Designing a nanobody against a Microbispora cupin

The target is a cupin domain-containing protein from Microbispora, possibly a single domain of it: MTANAPTLTRTRLADIAHALATSPDEWIQRVRLSTDGRWYERLHSDDDHEIWLISWLPGQSTGFHDHGGSRGAFAVALGTLREHDVTVERDLHAGDAREFGPDYVHEVRNVSTAPAVSVHVYSPPLSTMSRYDLTDGRLTKVAEEGAEQW

The starting nanobody, numbered sequentially along its chain, is: QVQLQESGGGLVQAGGSLRLSCAASGQTSNVILLGWFRQAPGKEREFVALIYLAEDNTYYADSVQGRFTISRDNAETTVYLQMNSLKPEDTAVYYCAALAPVTTGPVELRFYWGQGTQVTVSS

Co-folded model of the target and the binder:
């Protein structure tokens, strides 16, 4: 097969994430919580994108990470999440969405006292993810994960 | 565990209004979402309205947006559904629903359901 793997635009990814996050029927009965770290489940996967549902108990976070060259978006379905990129923090409430390009590095954390839920969409589907430490404005890669680990 | 009791159902003509009540009792301190689903004959149970108790955020199904209002009485953990401009297609059994973690074993969210109250909208 020589067909090009289709990719979705950042705007389309954000639209998908927002639509799912604002439709509780799509996630409310599937969502779980985990005290051993964030709970996550893949809702959809095909050649051009994948969709993840993630829950966050207070204090749970991703750490700084990239997306292995995939574009992405996420939307908050329940509660509040804080996103920190290298230079900026922002709080996201239910219904808010973010989209980003293939080189984006960020951390997402539940800084509230109540659970949160979010929907994440990537195009192409995630293949790798590097993790980073941020010290004095500098990122240092500290690990890499493959898709088989999820 | 949480226990739920609905009231307020009945027969009403199209264009009319009803107010449903749901009293939550038992282990209510860990309830995350509280609200309403409905089930019409021969159909699957569907979402109607929910309130996220920690932040007082409300969620509505598209089919009821603008006509139904969910609210609560914090002192008694009671949730209400004000249903205005009722249509025959709103005819269903309405179930109070609570989303809460299971209190034993691994943390897992589970819906707890009331017995249901019939709402019938005649044309």
């Amino acid at each position: 097969m020589t067909a090009n793997a289709p990719t979705l635009t950042r705007t389309r990814l954000a639209d998908i994430a927002h639509a799912l996050a604002t439709s509780p029927d799509e996630w409310i009965q599937r969502v779980r919580l985990s005290t051993d770290g964030r709970w996550y489940e893949r809702l959809h996967s095909d050649d051009d994108h994948e969709i993840w549902l993630i829950s966050w108990l207070p204090g749970q976070s991703t750490g700084f990470h990239d997306h292995g060259g995939s574009r992405g978006a996420f939307a908050v379905a329940l509660g509040t999440l804080r996103e920190h990129d290298v230079t900026v923090e922002r709080d996201l409430h239910a219904g808010d969405a973010r989209e980003f390009g293939p080189d984006y590095v960020h951390e997402v954390r539940n800084v509230s006292t109540a659970p949160a839920v979010s929907v994440h969409v990537y195009s192409p589907p995630l293949s790798t993810m590097s993790r980073y430490d941020l010290t004095d404005g500098r990122l240092t890669k500290v690990a890499e994960e493959g898709a088989e680990q999820w | 565990q949480v226990q739920l009791q609905e009231s307020g159902g009945g027969l009403v003509q199209a264009g009319g209004s009803l107010r449903l009540s749901c009293a939550a009792s038992g282990q209510t301190s860990n309830v995350i979402l509280l609200g309403w689903f409905r089930q019409a004959p021969g159909k699957e149970r569907e979402f109607v309205a929910l309130i996220y108790l920690a932040e007082d955020n409300t969620y509505y199904a598209d089919s009821v947006q603008g006509r139904f209002t969910i609210s609560r009485d914090n002192a008694e953990t009671t949730v209400y559904l004000q249903m205005n401009s009722l249509k025959p297609e709103d005819t269903a059994v309405y179930y109070c629903a609570a989303l809460a973690p299971v209190t034993t074993g691994p943390v897992e969210l589970r819906f707890y359901w009331g017995q249901g109250t019939q709402v019938t909208v005649s044309s």

All structures and outcomes here are computed predictions, and real binding may differ.

Problem: Binder F111, in CDR3, rests against I28 and Q29 on a target helix. Is the F111L candidate predicted to improve on the starting sequence?

Solution: Yes, a large improvement, and it becomes the parent sequence. Leucine keeps the same partners, while binder L33, F37 and L50 newly reach target W27, I28 and P24, respectively. Binder F47 eases off target D25, and binder Y59 leaves target P24. The smaller side chain may let the helix settle closer to the nanobody.

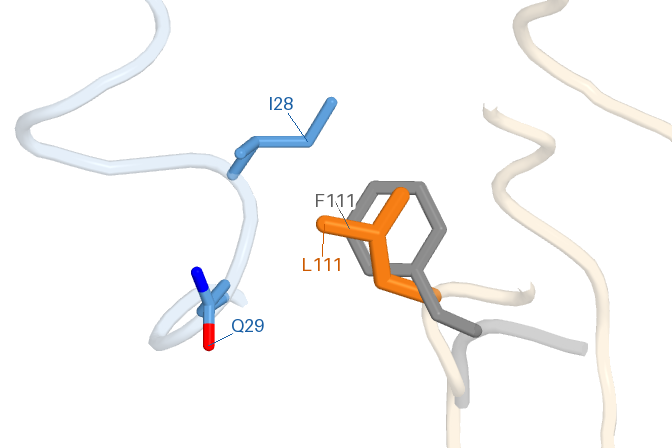
F111L beside target I28 and Q29, with the old side chain gray, the new one orange and target residues blue. Dashes in these pictures mark polar contacts in a single prediction; the text goes by what most predictions agree on, which may be fewer bonds.

Problem: Binder I32, in CDR1, grazes target L78. Binder Y59, in CDR2, lies against target L78 and A94 and hydrogen-bonds to the backbone of target A77. Does I32T+Y59M make the predicted binding less effective?

Solution: Yes, far less effective. Threonine only brushes target P115, while methionine gives up the tyrosine's partners for target T22 and P24. The lost ring and hydrogen bond may matter, as may the more polar residue at 32, but the pair cannot be separated.

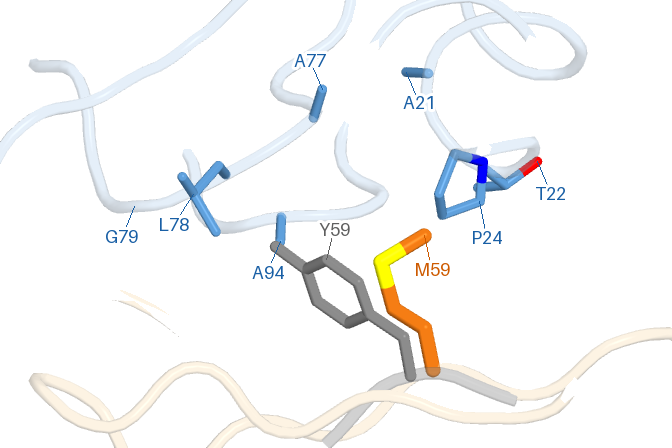
Y59M among target T22, P24, A77, L78 and A94.

Problem: Take binder I32 alone, with its light touch on target L78. Is the I32V candidate expected to hold the target more tightly?

Solution: Seemingly not; its modelled grip loosens sharply. Valine still grazes L78, but binder L33, E55 and Y59 lose contact with target W27, G79 and L78, respectively. A new salt bridge from binder E108 to target R32 does not compensate. Bulk at 32 may support its neighbors, though its own contacts do not explain so large a loss.

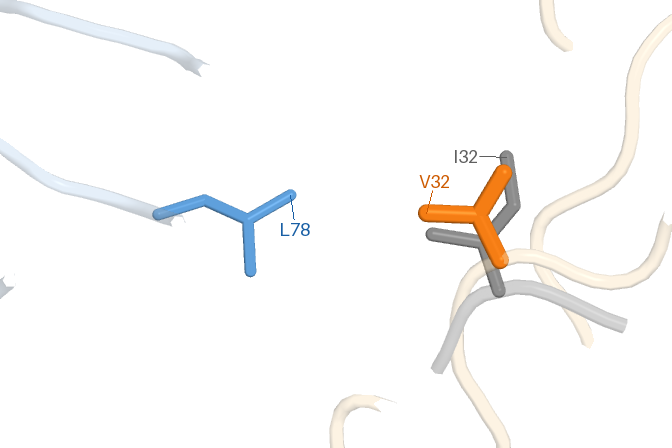
I32V next to target L78.

Problem: Binder L50, in CDR2, meets target P24, and binder L109, in CDR3, nestles against the target loop of V31, R32 and L33. Is L50Q+L109D predicted to bind worse than the parent sequence?

Solution: Yes, much worse, and the candidate cannot be placed reliably on the target. Both mutations put polar groups into nonpolar contacts. Aspartate could in principle pair with R32, but burying its charge between valine and leucine is probably costly. Either mutation could be responsible.

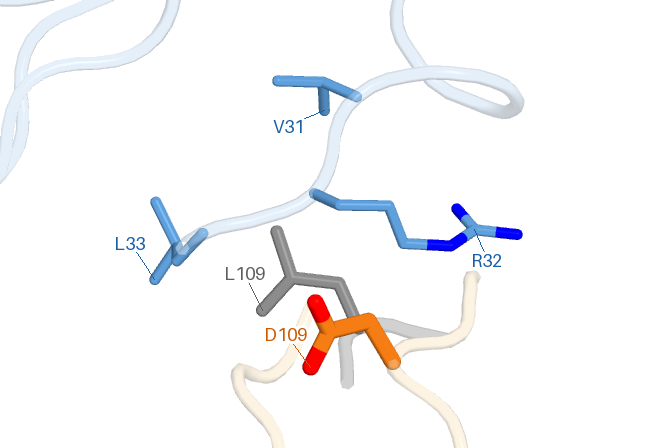
L109D overlaid on the parent's pose, with target V31, R32 and L33.

Problem: Binder L33, in CDR1, touches target W27, I28 and L78, while binder L111 touches target I28 and Q29. Is L33Y+L111H a predicted improvement?

Solution: No, it is a long step backward, with no trustworthy pose to inspect. Two flexible leucines become rigid rings bearing polar atoms, which may fit poorly around I28. This candidate alone cannot tell us how the blame divides.

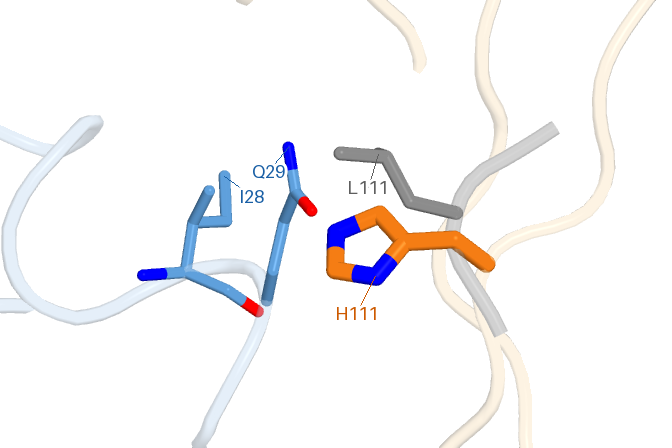
L111H near target I28 and Q29.

Problem: Binder N57, in CDR2, has no lasting contact with the target. Does N57D render the binder less effective in the model?

Solution: No; it is about equally effective, and the parent sequence stays. Aspartate also finds no partner. Elsewhere, binder Y52 gains target A114 and binder E55 loses target G79. The new charge is probably tolerated because it remains outside the interface.

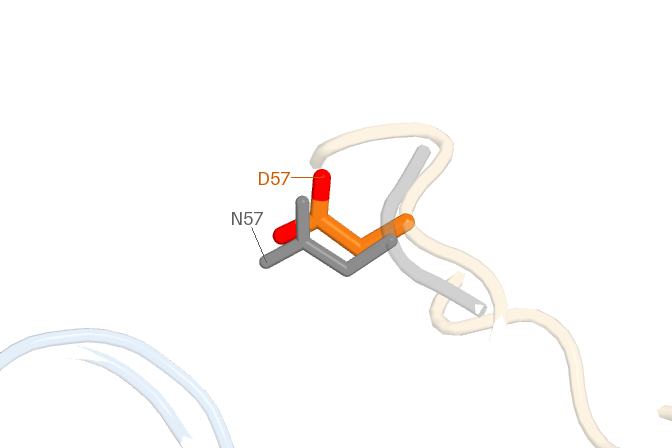
N57D, with no target residue close enough to draw.

Problem: Return to binder L109 and its partners, target V31, R32 and L33. Is the L109I candidate predicted to hold on more tightly?

Solution: Seemingly not; its grip loosens greatly. Isoleucine touches the very same residues, so the contacts do not explain the result. It branches closer to the backbone than leucine does, which may spoil the fit or strain CDR3. Equal size and hydrophobicity do not make residues interchangeable.

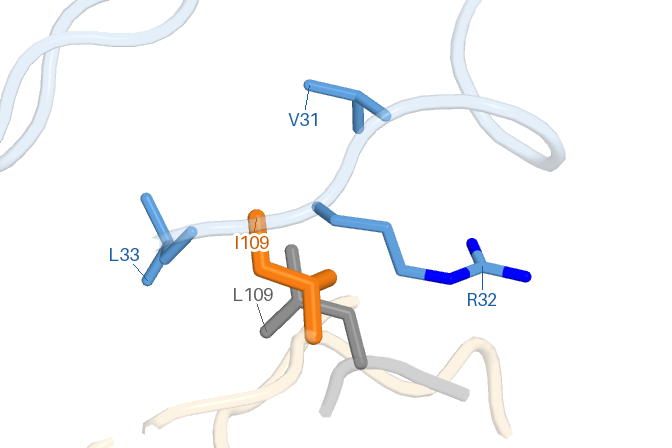
L109I against target V31, R32 and L33.

Problem: Binder Y52, in CDR2, covers target L78 and G79 and hydrogen-bonds to the backbone of target P115. Is Y52V expected to bind worse than the parent sequence?

Solution: Yes, far worse, and its position on the target becomes uncertain. Valine is short and has no hydroxyl. It probably can neither cover the flat surface at glycine nor reach across to the P115 backbone.

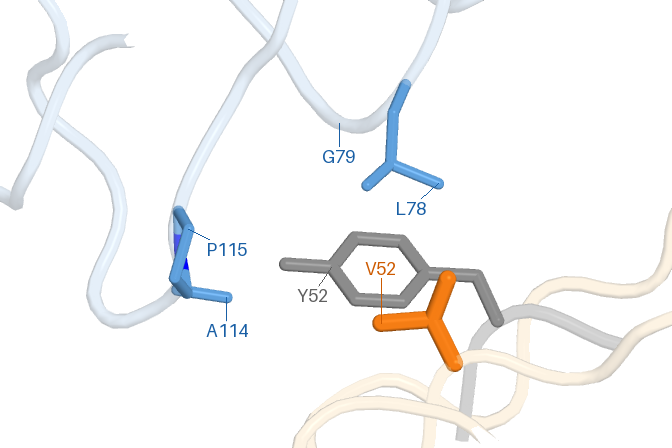
Y52V with target L78, G79, A114 and P115.

Problem: In CDR3, binder L99 leans on target I28, and binder L109 on target V31, R32 and L33. Is L99F+L109I an improvement in predicted binding?

Solution: No, a major setback, and no dependable pose emerges. L109I already does serious harm alone, so we learn only that phenylalanine at 99 does not rescue it. The ring might crowd I28, but that remains a guess.

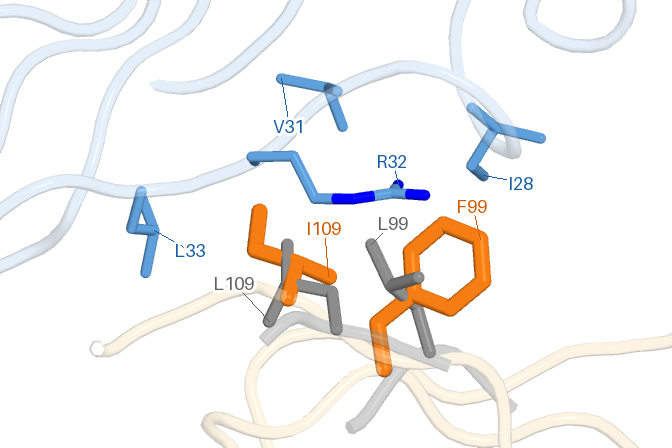
L99F+L109I around target I28, V31, R32 and L33.

Problem: Binder V107, in CDR3, touches target L33. Does V107A make the binder less effective, as modelled?

Solution: No; the two are about equal, and the parent keeps its valine. Alanine still touches L33 and adds a backbone-to-backbone hydrogen bond with it, while binder E55 loses target G79. The main chain may make up for the smaller side chain here.

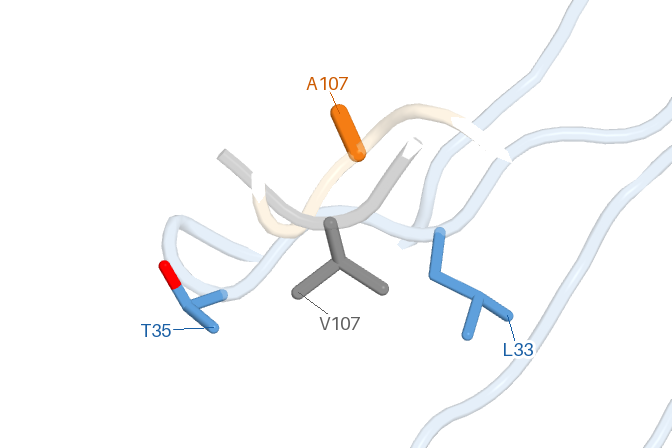
V107A beside target L33 and T35.

Problem: Binder E55, in CDR2, lies against target G79, and binder Y59 engages target A77, L78 and A94. Is E55D+Y59A expected to grip the target more tightly?

Solution: Seemingly not; the predicted grip is far looser. Neither shortened residue keeps a steady contact, and binder L33 loses target W27. The salt bridge from binder E108 to target R32 appears again without saving the candidate. Lost reach is the likely cause, at either position or both.

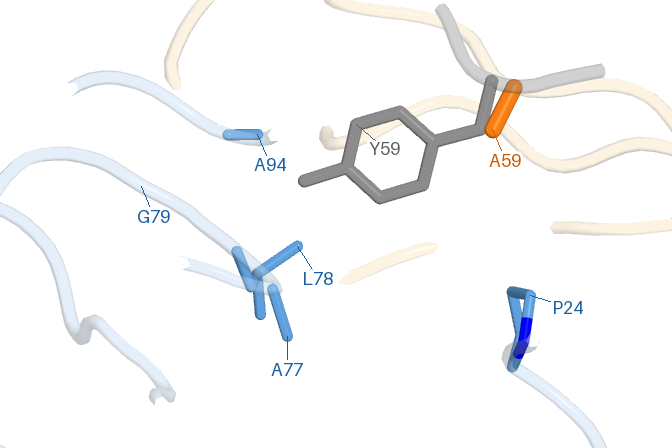
Y59A with target P24, A77, L78, G79 and A94.

Problem: Consider binder Y52 again, spanning target L78, G79 and the P115 backbone. Is the Y52R candidate worse at binding, by prediction?

Solution: Yes, much worse, with no reliable placement. Arginine is long and can donate hydrogen bonds, but it brings charge and flexibility to a largely nonpolar patch. Together with Y52V, this suggests that the site favors a neutral ring with a polar tip.

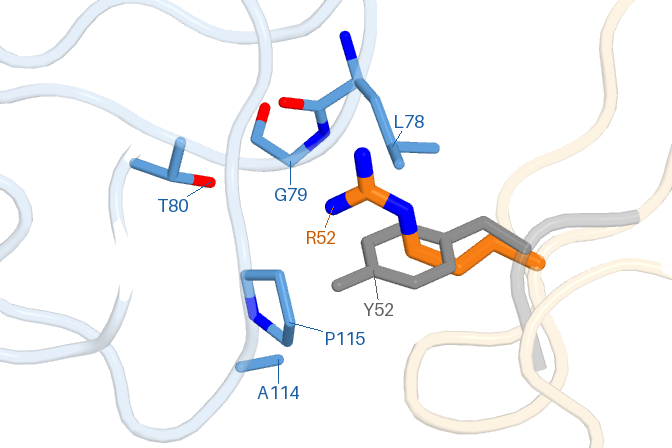
Y52R overlaid on the parent's pose, with target L78, G79, T80, A114 and P115.

Problem: Binder L50 touches target P24, while binder Y59 touches target L78 and A94 and bonds to the A77 backbone. Is L50P+Y59W predicted to improve on the parent sequence?

Solution: No, it falls far behind. Proline loses P24, tryptophan keeps only A94, and binder L33 loses target W27. Proline may distort the strand leading into the CDR2 loop, and tryptophan lacks tyrosine's hydroxyl. Their separate effects are unknown.

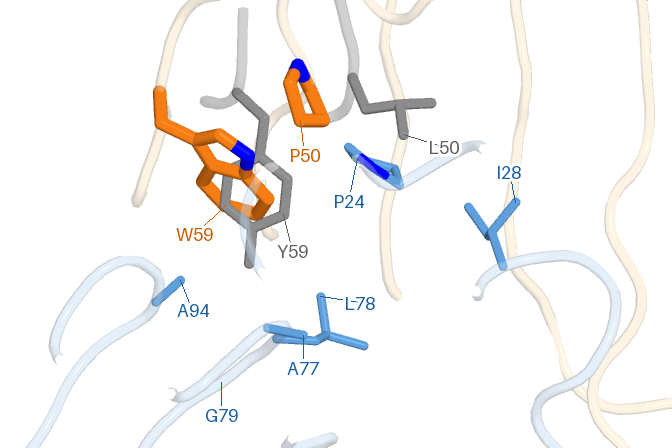
L50P+Y59W near target P24, I28, A77, L78 and A94.

Problem: Binder L99 and L111 both press against target I28, and L111 also meets target Q29. Does L99R+L111K render the computed binding less effective?

Solution: Yes, by a wide margin. Arginine hydrogen-bonds to the I28 backbone and lysine to Q29, but the arginine sits near the like charge of target R32. Binder L33 loses target W27 and I28, and binder F37 loses I28 too. The new hydrogen bonds apparently cannot pay for repulsion and the loss of hydrophobic cover.

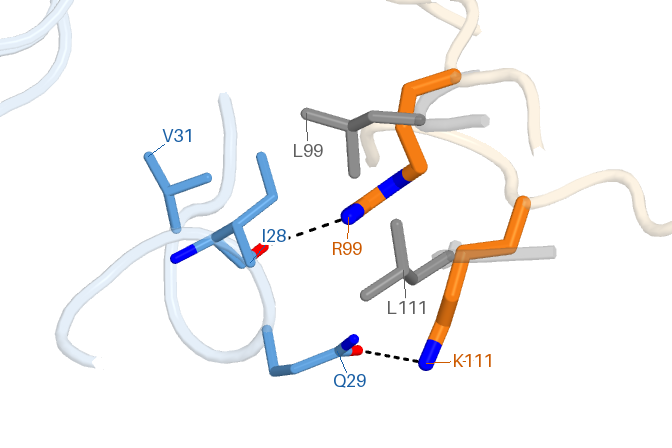
L99R+L111K with target I28, Q29 and V31.

Problem: Binder L33 bridges target W27, I28 and L78. Is the L33M candidate modelled as holding on more tightly?

Solution: Seemingly not; its grip loosens, though less drastically than in the other losses. Methionine keeps only L78, and binder E108 again pairs with target R32. An unbranched chain probably fills the space between the target's helix and strand less well than leucine.

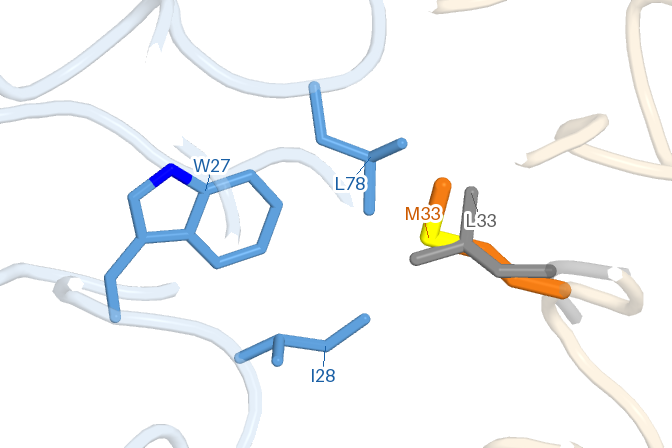
L33M among target W27, I28 and L78.

Problem: Stay with binder L33, between target W27, I28 and L78. Is L33Y alone predicted to bind worse than the parent sequence?

Solution: Yes, far worse, and no convincing pose is found. Tyrosine is probably too large and rigid for a space that suits leucine's compact branch. This mutation would suffice to explain the result for L33Y+L111H, leaving the histidine's effect unknown.

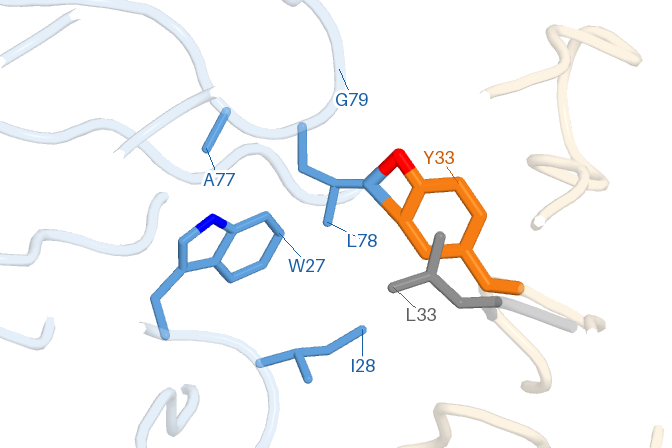
L33Y with target W27, I28, A77, L78 and G79.

Problem: Binder I32 only skims target L78, and binder P101, in CDR3, has no steady partner. Is I32F+P101V a predicted improvement?

Solution: Yes, a clear improvement, and it becomes the parent sequence. Phenylalanine reaches target A114 and P115, and valine reaches target L33 and P115. Binder Y52 adds contact with target A114 and a hydrogen bond to its backbone, and binder V107 gains target T35. Meanwhile binder L33 loses target W27 and I28, and binder E55 loses target G79. Covering the nonpolar surface around P115 seems to outweigh those losses, though neither mutation can be credited alone.

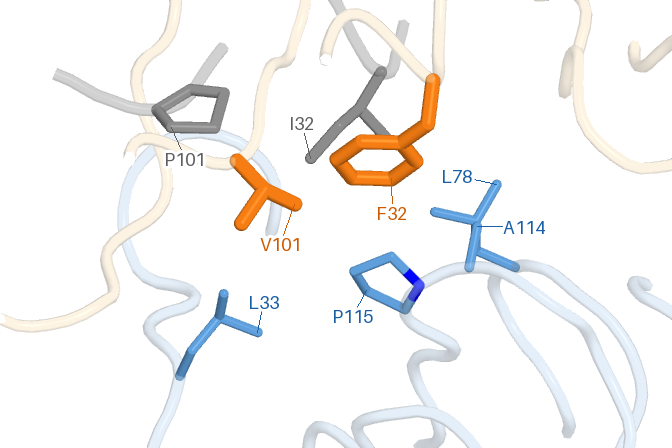
I32F+P101V with target L33, L78, A114 and P115.

Problem: Binder N30, in CDR1, makes no persistent target contact. Does N30G render the new parent less effective at binding, as predicted?

Solution: No, it is clearly more effective, and the mutation is kept. Glycine has no partner either, but nearby binder F32 now touches target L78 as well. Glycine's backbone freedom may let CDR1 seat that ring better.

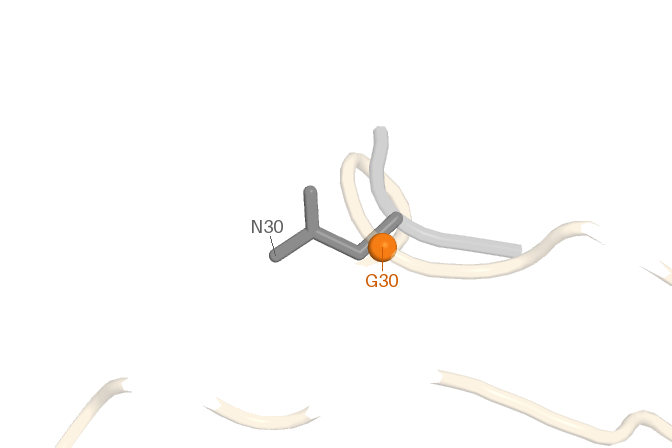
N30G, with no target residue near enough to show.

The best design overall carries N30G+I32F+P101V+F111L and is predicted to bind far better than the start: QVQLQESGGGLVQAGGSLRLSCAASGQTSGVFLLGWFRQAPGKEREFVALIYLAEDNTYYADSVQGRFTISRDNAETTVYLQMNSLKPEDTAVYYCAALAVVTTGPVELRLYWGQGTQVTVSS

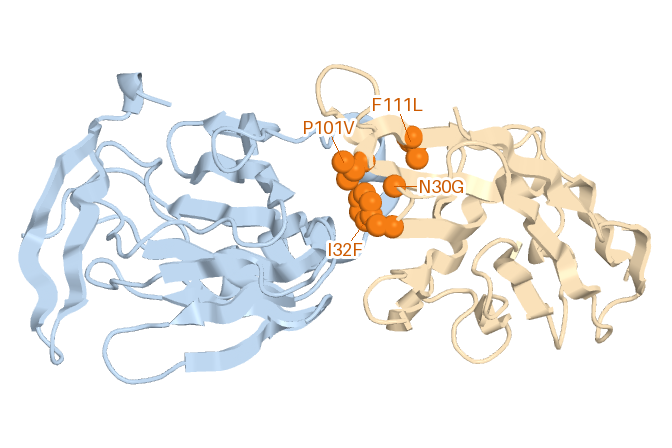
The final complex, with the target pale blue, the binder pale orange and side chains that differ from the start as orange spheres.

What does this target want? The predictions favor closely fitted nonpolar side chains. On the target helix, binder L111 meets I28 and Q29 and does better than phenylalanine. Binder F37 covers target I28, and binder F47 and L50 cover target P24, with F47 also making a backbone hydrogen bond to target D25. The target loop from V31 to L33 favors leucine specifically at binder 109, while binder 107 accepts valine or alanine.

Around target L78, A114 and P115, the predictions favor leucine at binder 33, tyrosine at 52, and phenylalanine at 32 together with valine at 101, helped by glycine at 30. Binder Y59 against target L78 and A94 looks worth keeping, as does binder E55, which ends up hydrogen-bonded to target T80 and S112, although neither is mutated alone.

The predictions argue against shrinking binder 32, replacing Y52, and putting tyrosine or methionine at 33 or isoleucine at 109. Candidates that put charges in place of the contacting leucines also fare badly. An added salt bridge or hydrogen bond is not expected to make up for a poorer hydrophobic fit.